Substitutions in a nanobody against a bacterial S4 domain protein

The target was a bacterial RNA-binding S4 domain-containing protein, or possibly one domain of it. Its site consisted mostly of loops, with aromatic side chains set among charged and polar ones.

Target sequence: MKNKTRLDKLVVDLGIARSLERARALIMEGRIFVRGQRVDKAGSMVSPDEEILVKGADIPYVSRGGVKLEKAMEEFKIRAEGKTAIDVGASTGGFTDCLLKRGAERVYAVDVGYGQLDWSLRNDSRVINLEEKNIRYLKKEDIPKEADLAVIDVSFISLTKVIPKVMELLKSSGVIIALIKPQFEVGKGEVGKGGIVKNSEKHRAVLLKIVEFSEKHNLSVKGITKSPIRGQKGNKEFFLYLSKSKHGLDPEVIFETIDKLILNN

Starting nanobody sequence: QLQLVETGGGLVKPGGSLRLSCVVSGFTISGYWMAWVRQAPGKELEWVSSISPGGDPTIYEDSVKGRFTISTDNAKNTLYLQMSSLKPEDTAVYYCARMPRPDFAAPYWGQGTQVTVSS

Folding the sequences together gives this model.
Amino acid sequence: MKNKTRLDKLVVDLGIARSLERARALIMEGRIFVRGQRVDKAGSMVSPDEEILVKGADIPYVSRGGVKLEKAMEEFKIRAEGKTAIDVGASTGGFTDCLLKRGAERVYAVDVGYGQLDWSLRNDSRVINLEEKNIRYLKKEDIPKEADLAVIDVSFISLTKVIPKVMELLKSSGVIIALIKPQFEVGKGEVGKGGIVKNSEKHRAVLLKIVEFSEKHNLSVKGITKSPIRGQKGNKEFFLYLSKSKHGLDPEVIFETIDKLILNN
Amino acid sequence: QLQLVETGGGLVKPGGSLRLSCVVSGFTISGYWMAWVRQAPGKELEWVSSISPGGDPTIYEDSVKGRFTISTDNAKNTLYLQMSSLKPEDTAVYYCARMPRPDFAAPYWGQGTQVTVSS
Repeated sequence: MKNKTRLDKLVVDLGIARSLERARALIMEGRIFVRGQRVDKAGSMVSPDEEILVKGADIPYVSRGGVKLEKAMEEFKIRAEGKTAIDVGASTGGFTDCLLKRGAERVYAVDVGYGQLDWSLRNDSRVINLEEKNIRYLKKEDIPKEADLAVIDVSFISLTKVIPKVMELLKSSGVIIALIKPQFEVGKGEVGKGGIVKNSEKHRAVLLKIVEFSEKHNLSVKGITKSPIRGQKGNKEFFLYLSKSKHGLDPEVIFETIDKLILNN
Repeated sequence: QLQLVETGGGLVKPGGSLRLSCVVSGFTISGYWMAWVRQAPGKELEWVSSISPGGDPTIYEDSVKGRFTISTDNAKNTLYLQMSSLKPEDTAVYYCARMPRPDFAAPYWGQGTQVTVSS
């Protein structure tokens, strides 16, 4: 039997609102739609798998991605101030916006798509828009100065296909914050109905795979945390903090961290 | 509700051609970036090609550029992948996918169709 949750809690969990109080206000104002129907009762019980549409989103960034990154940077204690960053999978630019608002000097917004970056970001002199560019084939002339930080949010491709090229574009002291999306790291037959990976053992296997890959490629694991906001359709996502230059967490600490994240589902 | 159904896979000799089709229901493909992705046995998921809502631009993985052509027929709500000069390394299950739109639409993909390139 599927678990249901309160709409106001789900609105916060999805990053649509920053607090239950604000979520309730948005719902009561008629700005939340579930399956195309306006729902104006904050306590309405909904499936966490529902597609929720938001009229006039109340978030501080051009997309909810910015809220995800903000929380990850706070957890990992990573500073963007004065830094050059690469936003891999920029889309509308939520991560780019977050980096700029946290003081980044320059952001290279990389995406295979076209025309998705928000107009405010296109017009920001600190943003270099690299649309129609596959990160895997970027050249040094596209990013002439090596970056301090890369943030990665990609779909339909394994992080193991992206990370090696990103490493080439980073300074020797560079760091990576990567969003792990289990549905794109498992086999298609292992993804549940609606594109959701719910099995905790599959989550654990994905995290271990990416950690092992990173270590084999001389990256230090500095941290792993749960994304504070679920992906669309309620998929659980994880952030991975990697460094090129320093020893990371001991393997035992990494395993314990993963196990805690899985148990605290 | 949402359904993406891939067809057109099969066994083909190296150098041969196939055309994959993906019939979509539950949403209109002209409103989204659409993609083909593939997964060979025991390998990670690999992006192949994407097409914009307007049909232009189209974007390809370097290894298939010049050999594969992505297209749409909006009247039939159908996505295509024309594959030519096929190689054994193109052997995979091919999936039709709707790319995510942040805060609007989640990623979604079909059940796939098998392509086997073998002597």

Residues are numbered sequentially along each chain, without an antibody numbering scheme. All structures and binding outcomes here were predictions, with no experiments behind them.

The starting binder met the target through its three variable loops, CDR1 to CDR3, and through its framework. Each mutant carried substitutions in the binder and was compared with the parent sequence, meaning the best design up to that point.

With P107→E in CDR3, the predicted association with the target seemed to deteriorate sharply. The proline had rested against target F156 and F184, and the mutant could not be placed reliably. Putting a charge beside those rings, or losing proline's rigidity, may have been costly in this version of the loop.

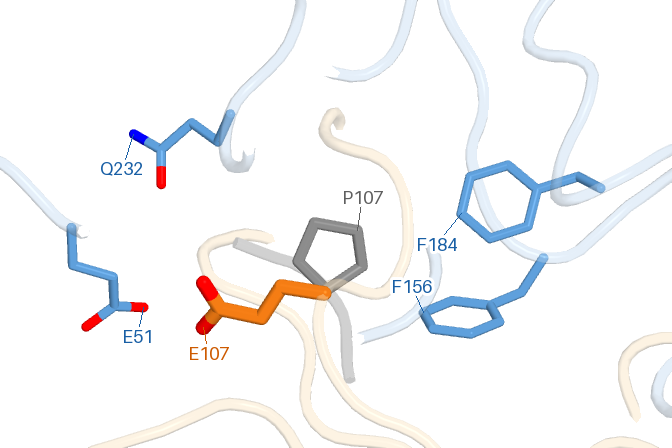
P107→E overlaid on the parent's pose, with the old side chain gray, the new one orange, and target residues including F156 and F184 blue. Dashes in these pictures mark polar contacts in a single prediction; the text follows the consensus of the predictions, so the two can differ.

The computed consequence of P57→R + F104→D was greatly weakened binding. In the parent, P57 in CDR2 had touched target Y114 and E132, while F104 in CDR3 lay against target L53. No dependable complex emerged, and this pair alone could not show which substitution was responsible.

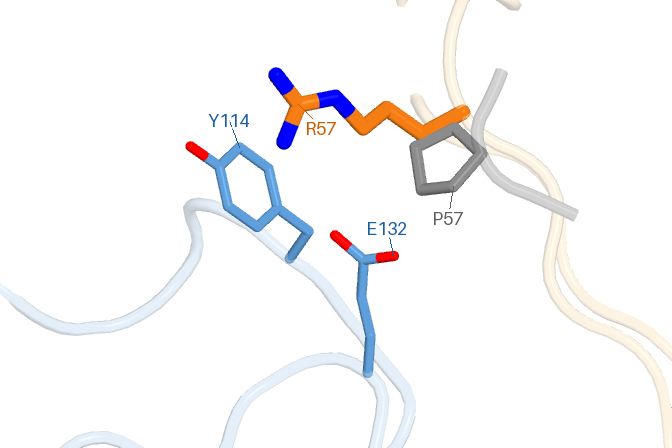
P57→R beside target Y114 and E132.

The model suggested that P100→E + F104→D left affinity far lower than before. Two acids replaced nonpolar CDR3 residues that had contacted target S155 and L53, respectively. Carboxylates are costly to pull out of water, a plausible explanation, but the mutant had no trustworthy binding geometry to inspect.

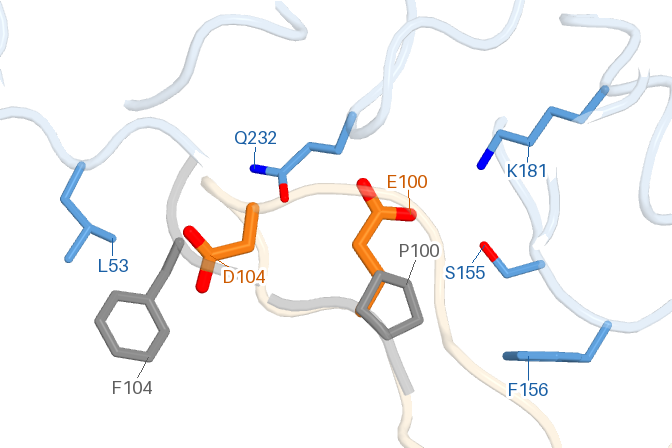
P100→E + F104→D overlaid on the parent's pose, near target L53, S155 and F156.

Per the model, F104→Y probably impaired recognition of the target severely. Tyrosine added only a hydroxyl to the ring that had met target L53, yet the binder's placement became uncertain. This hinted that the position tolerated added polarity poorly. The starting design remained the parent sequence.

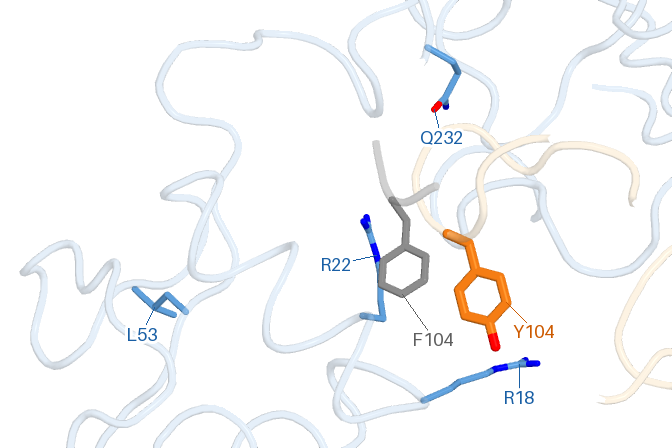
F104→Y with target R18, R22, L53 and Q232.

When P57→R was made alone, binding was predicted to be much better. Arginine kept the contact with target Y114 and formed a salt bridge with target E132, whose charge proline could not complement. That pairing probably outweighed the hydrogen bonds lost at binder Q39 and A105. The result also pointed to F104→D as the likely problem in the earlier pair. This mutant became the parent sequence.

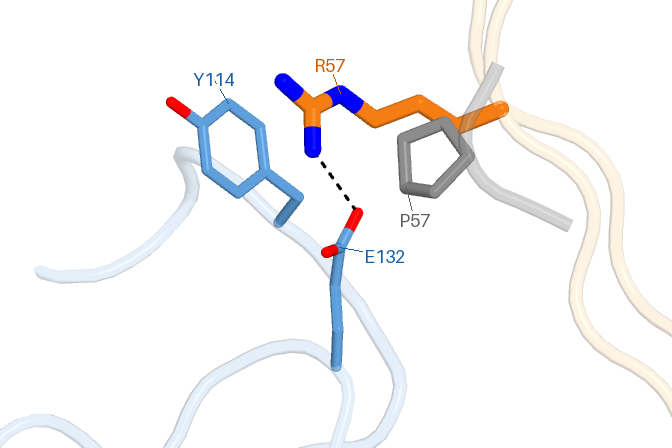
P57→R between target Y114 and E132.

With W33→E in CDR1, the modelled association seemed to improve greatly. Tryptophan had lain against target G113 and Y114, whereas glutamate hydrogen-bonded to target Q116. Elsewhere, binder E46 gained a salt bridge to target K161, and binder W47 and P100 reached target V112 and F156, although binder F104 left target L53. Removing the bulky ring may have let the nanobody settle differently. E33 was carried forward alongside R57.

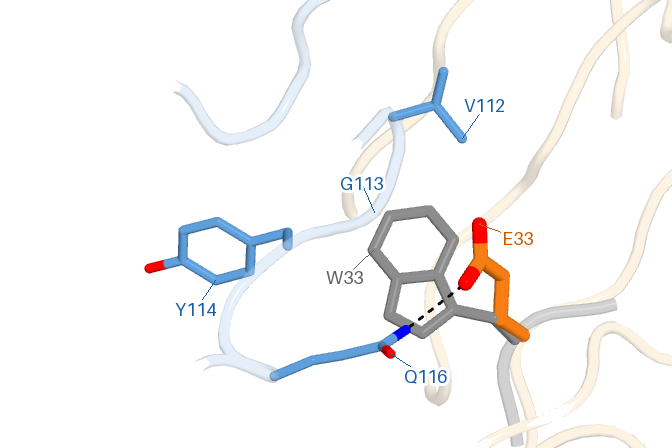
W33→E among target G113, Y114 and Q116.

On this new parent, the predicted consequence of P107→E was much weaker binding. Glutamate retained contact with target F156 and F184 and hydrogen-bonded to target Q183, but lost proline's contact with target Q232. The framework also gave up the salt bridge from binder E44 to target K209 and the backbone hydrogen bond from binder L45 to target S158. Those losses may have outweighed the local gain.

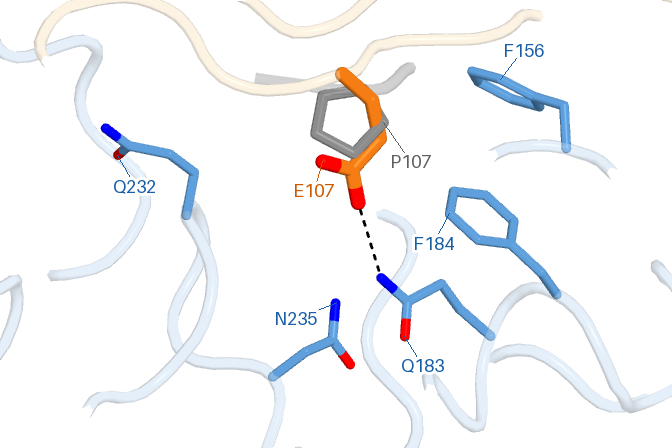
P107→E with target F156, Q183, F184 and Q232.

The model suggested that I59→R in CDR2 left affinity far lower. Isoleucine had fitted against target V112, E132 and K133. Arginine kept only E132, without forming a salt bridge, and the same framework bonds to target K209 and S158 disappeared. A compact hydrophobic side chain apparently suited this spot better, despite the nearby acid.

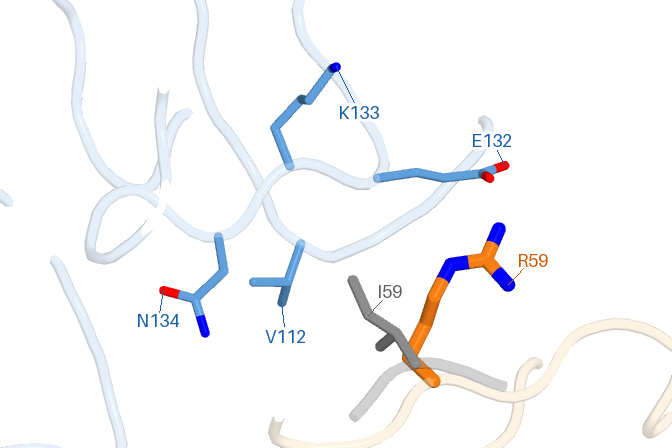
I59→R near target V112, E132 and K133.

Per the model, R101→T in CDR3 probably impaired recognition badly. The arginine had hydrogen-bonded to target Q232 through its backbone, and the mutant found no convincing placement. Threonine could in principle make the same bond, so that contact did not explain the result.

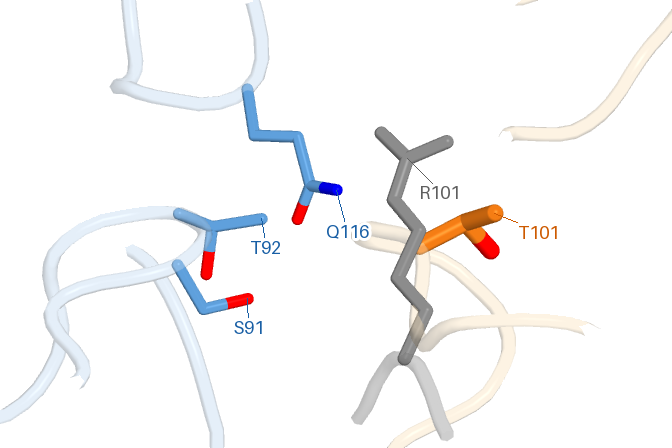
R101→T with target S91, T92 and Q116.

Once R57→K + R98→W was made, binding was expected to be far poorer. R57 had supplied a hydrogen bond to target Y114 and the salt bridge to target E132, while R98 only grazed target F156. The mutant's orientation was unresolved. Lysine lacks arginine's flat, multi-donor tip and tryptophan adds a large ring, so either change could have mattered.

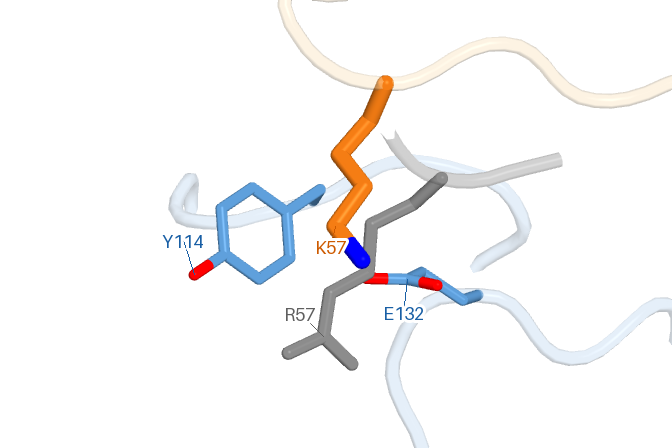
R57→K beside target Y114 and E132.

With P102→G + P107→E, the predicted association seemed to improve. Where P102 had simply touched target S91, glycine made backbone hydrogen bonds to target S91 and Q232. E107 lay against target F156, F184 and K233, hydrogen-bonding to target Q183 and, through its backbone, to K233. Binder F104 also reached target T92.

Because P107→E alone had fared badly on the same parent, glycine may have given CDR3 the freedom to accommodate it while keeping the framework bonds. P102→G was never tested alone, so the glutamate's own contribution stayed unknown. Both substitutions entered the parent sequence.

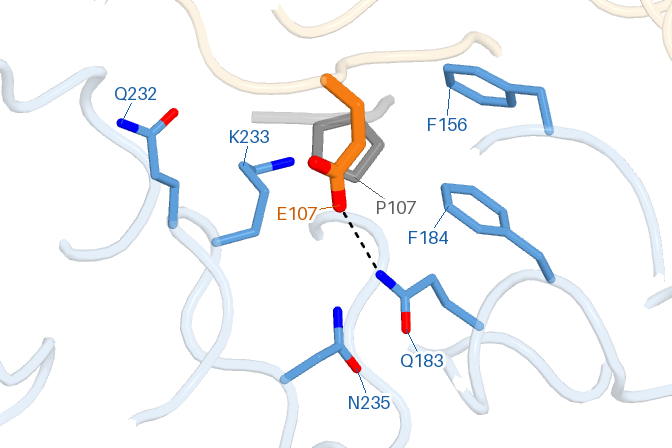
P107→E among target F156, Q183, F184 and K233.

The modelled consequence of A106→G + E107→D was weakened binding. Alanine had contacted target Q232 and K233, with a backbone hydrogen bond to Q232, whereas glycine only brushed the target. Aspartate stayed against target F156 and F184 but lost the bonds to target Q183 and K233. Shortening these neighbors probably loosened the fit, though their effects could not be separated.

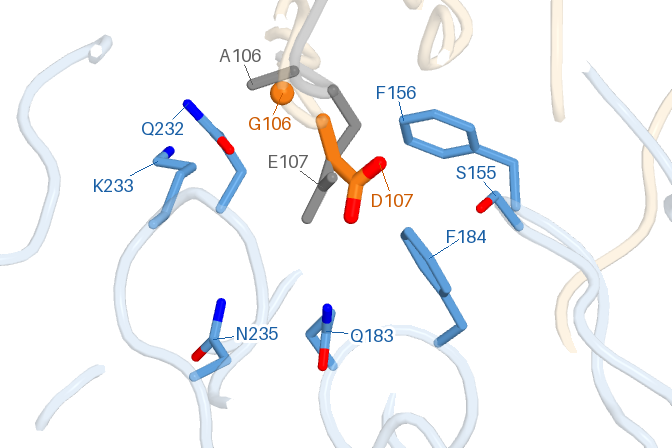
A106→G + E107→D near target F156, Q183, Q232 and K233.

The model suggested that G26→A + D103→S left affinity much lower than before. Position 26 made no lasting target contact in either form. D103 had formed a salt bridge with target R64 and hydrogen bonds to that residue's backbone and to target Q232, while serine made only glancing contacts. The bridge from binder E46 to target K161 also vanished. Losing the aspartate was the likelier cause, though it was not isolated.

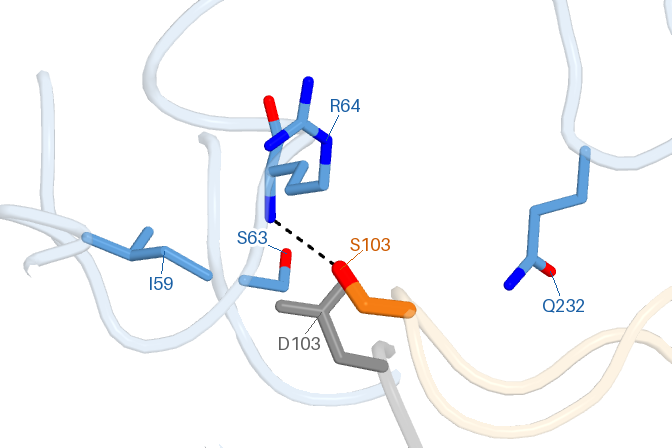
D103→S with target S63, R64 and Q232.

Per the model, D103→Y + Y108→F probably impaired recognition greatly. Tyrosine at 103 kept the contact with target S63 and the backbone bond to target Q232, but no longer engaged target R64. At 108, steady contact with target K233 became marginal. Neither change was tested separately, but the outcome again fitted a preference for an acid facing R64.

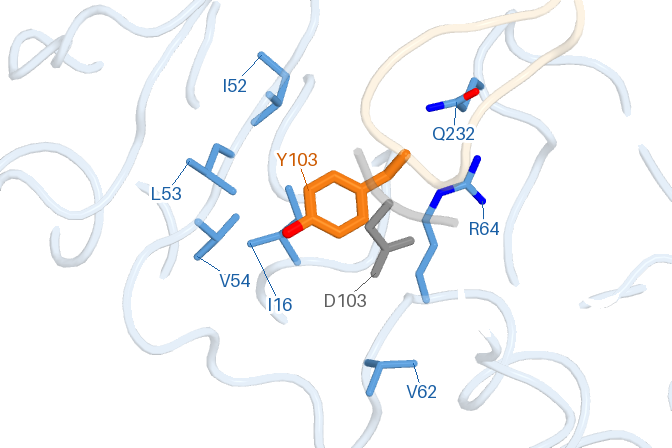
D103→Y near target V62, R64 and Q232.

When E107→H was made, binding was predicted to be much poorer. Histidine still met target F156 and F184 and gained hydrogen bonds to target Q232, but lost the bond to target Q183 and the close fit against target K233. The aspartate mutant had lost these too, suggesting that glutamate's particular reach mattered more than extra hydrogen bonds.

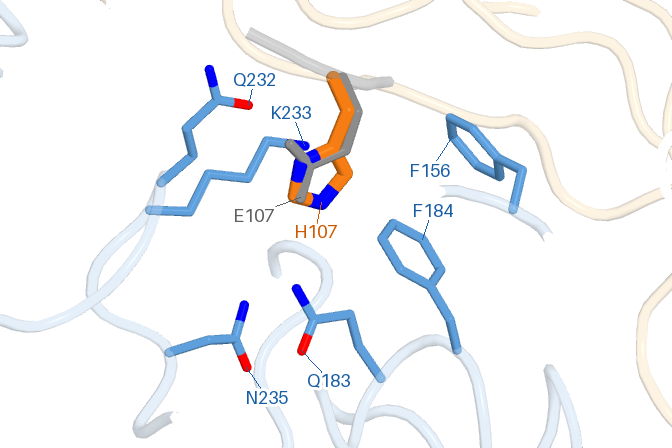
E107→H among target F156, Q183, Q232 and K233.

With Y32→N in CDR1, the computed association seemed to hold. Neither side chain engaged the target consistently, which probably explained the tolerance. Binder E33 came near the like-charged target D111 without an evident penalty. The parent sequence kept Y32.

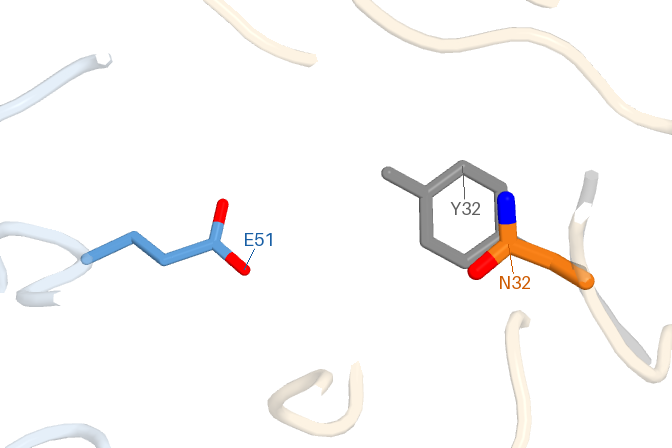
Y32→N with target E51.

The predicted consequence of R98→H + R101→D was severely weakened binding. In the parent, R98 formed a salt bridge with target E51 and R101 leaned on target Q116. The mutant yielded no reliable complex. Making CDR3 considerably more negative may have contributed, but the effect could not be assigned to either substitution.

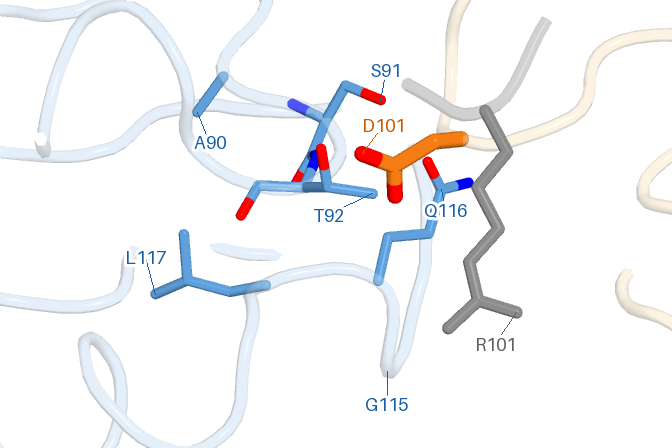
R101→D overlaid on the parent's pose, near target S91, T92 and Q116.

The best design overall carried W33→E + P57→R + P102→G + P107→E. Its interface was modelled with confidence, and its predicted binding was far better than that of the starting nanobody.

Final sequence: QLQLVETGGGLVKPGGSLRLSCVVSGFTISGYEMAWVRQAPGKELEWVSSISPGGDRTIYEDSVKGRFTISTDNAKNTLYLQMSSLKPEDTAVYYCARMPRGDFAAEYWGQGTQVTVSS

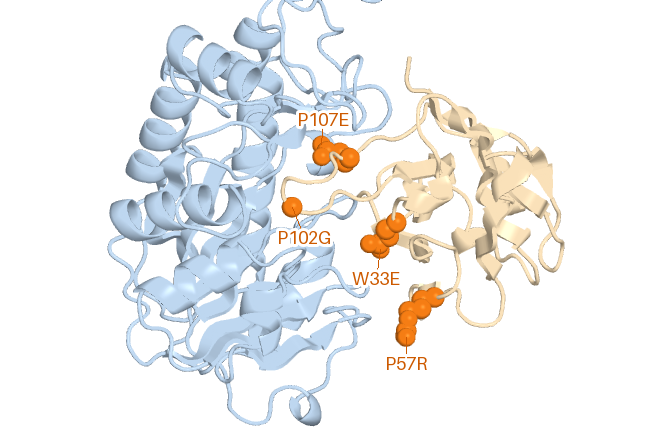
The whole final complex, with the target pale blue, the binder pale orange, and side chains that differ from the start as orange spheres.

Taken together, the predictions favored a binder that surrounded target F156 with nonpolar side chains, from framework V37, L45 and W109 and from CDR3 A97, M99 and P100. Around this center they favored matched polar partners: arginine at binder 57 for target E132 and Y114, glutamate over tryptophan at 33 for target Q116, and probably aspartate at 103 for target R64. Framework glutamates 44, 46 and 61 added salt bridges to target K209, K161 and R136, though they were never varied. Binder position 59 preferred hydrophobic isoleucine to arginine, and glutamate at 107 was favored only alongside glycine at 102.

The predictions argued against adding polarity at binder 104, replacing R101, or exchanging E107 for histidine. Less directly, through paired substitutions, they also argued against replacing R98 or shortening the side chains at 106 and 107. A new hydrogen bond was no guarantee of better predicted binding, particularly when the framework lost its hold on target S158 and K209.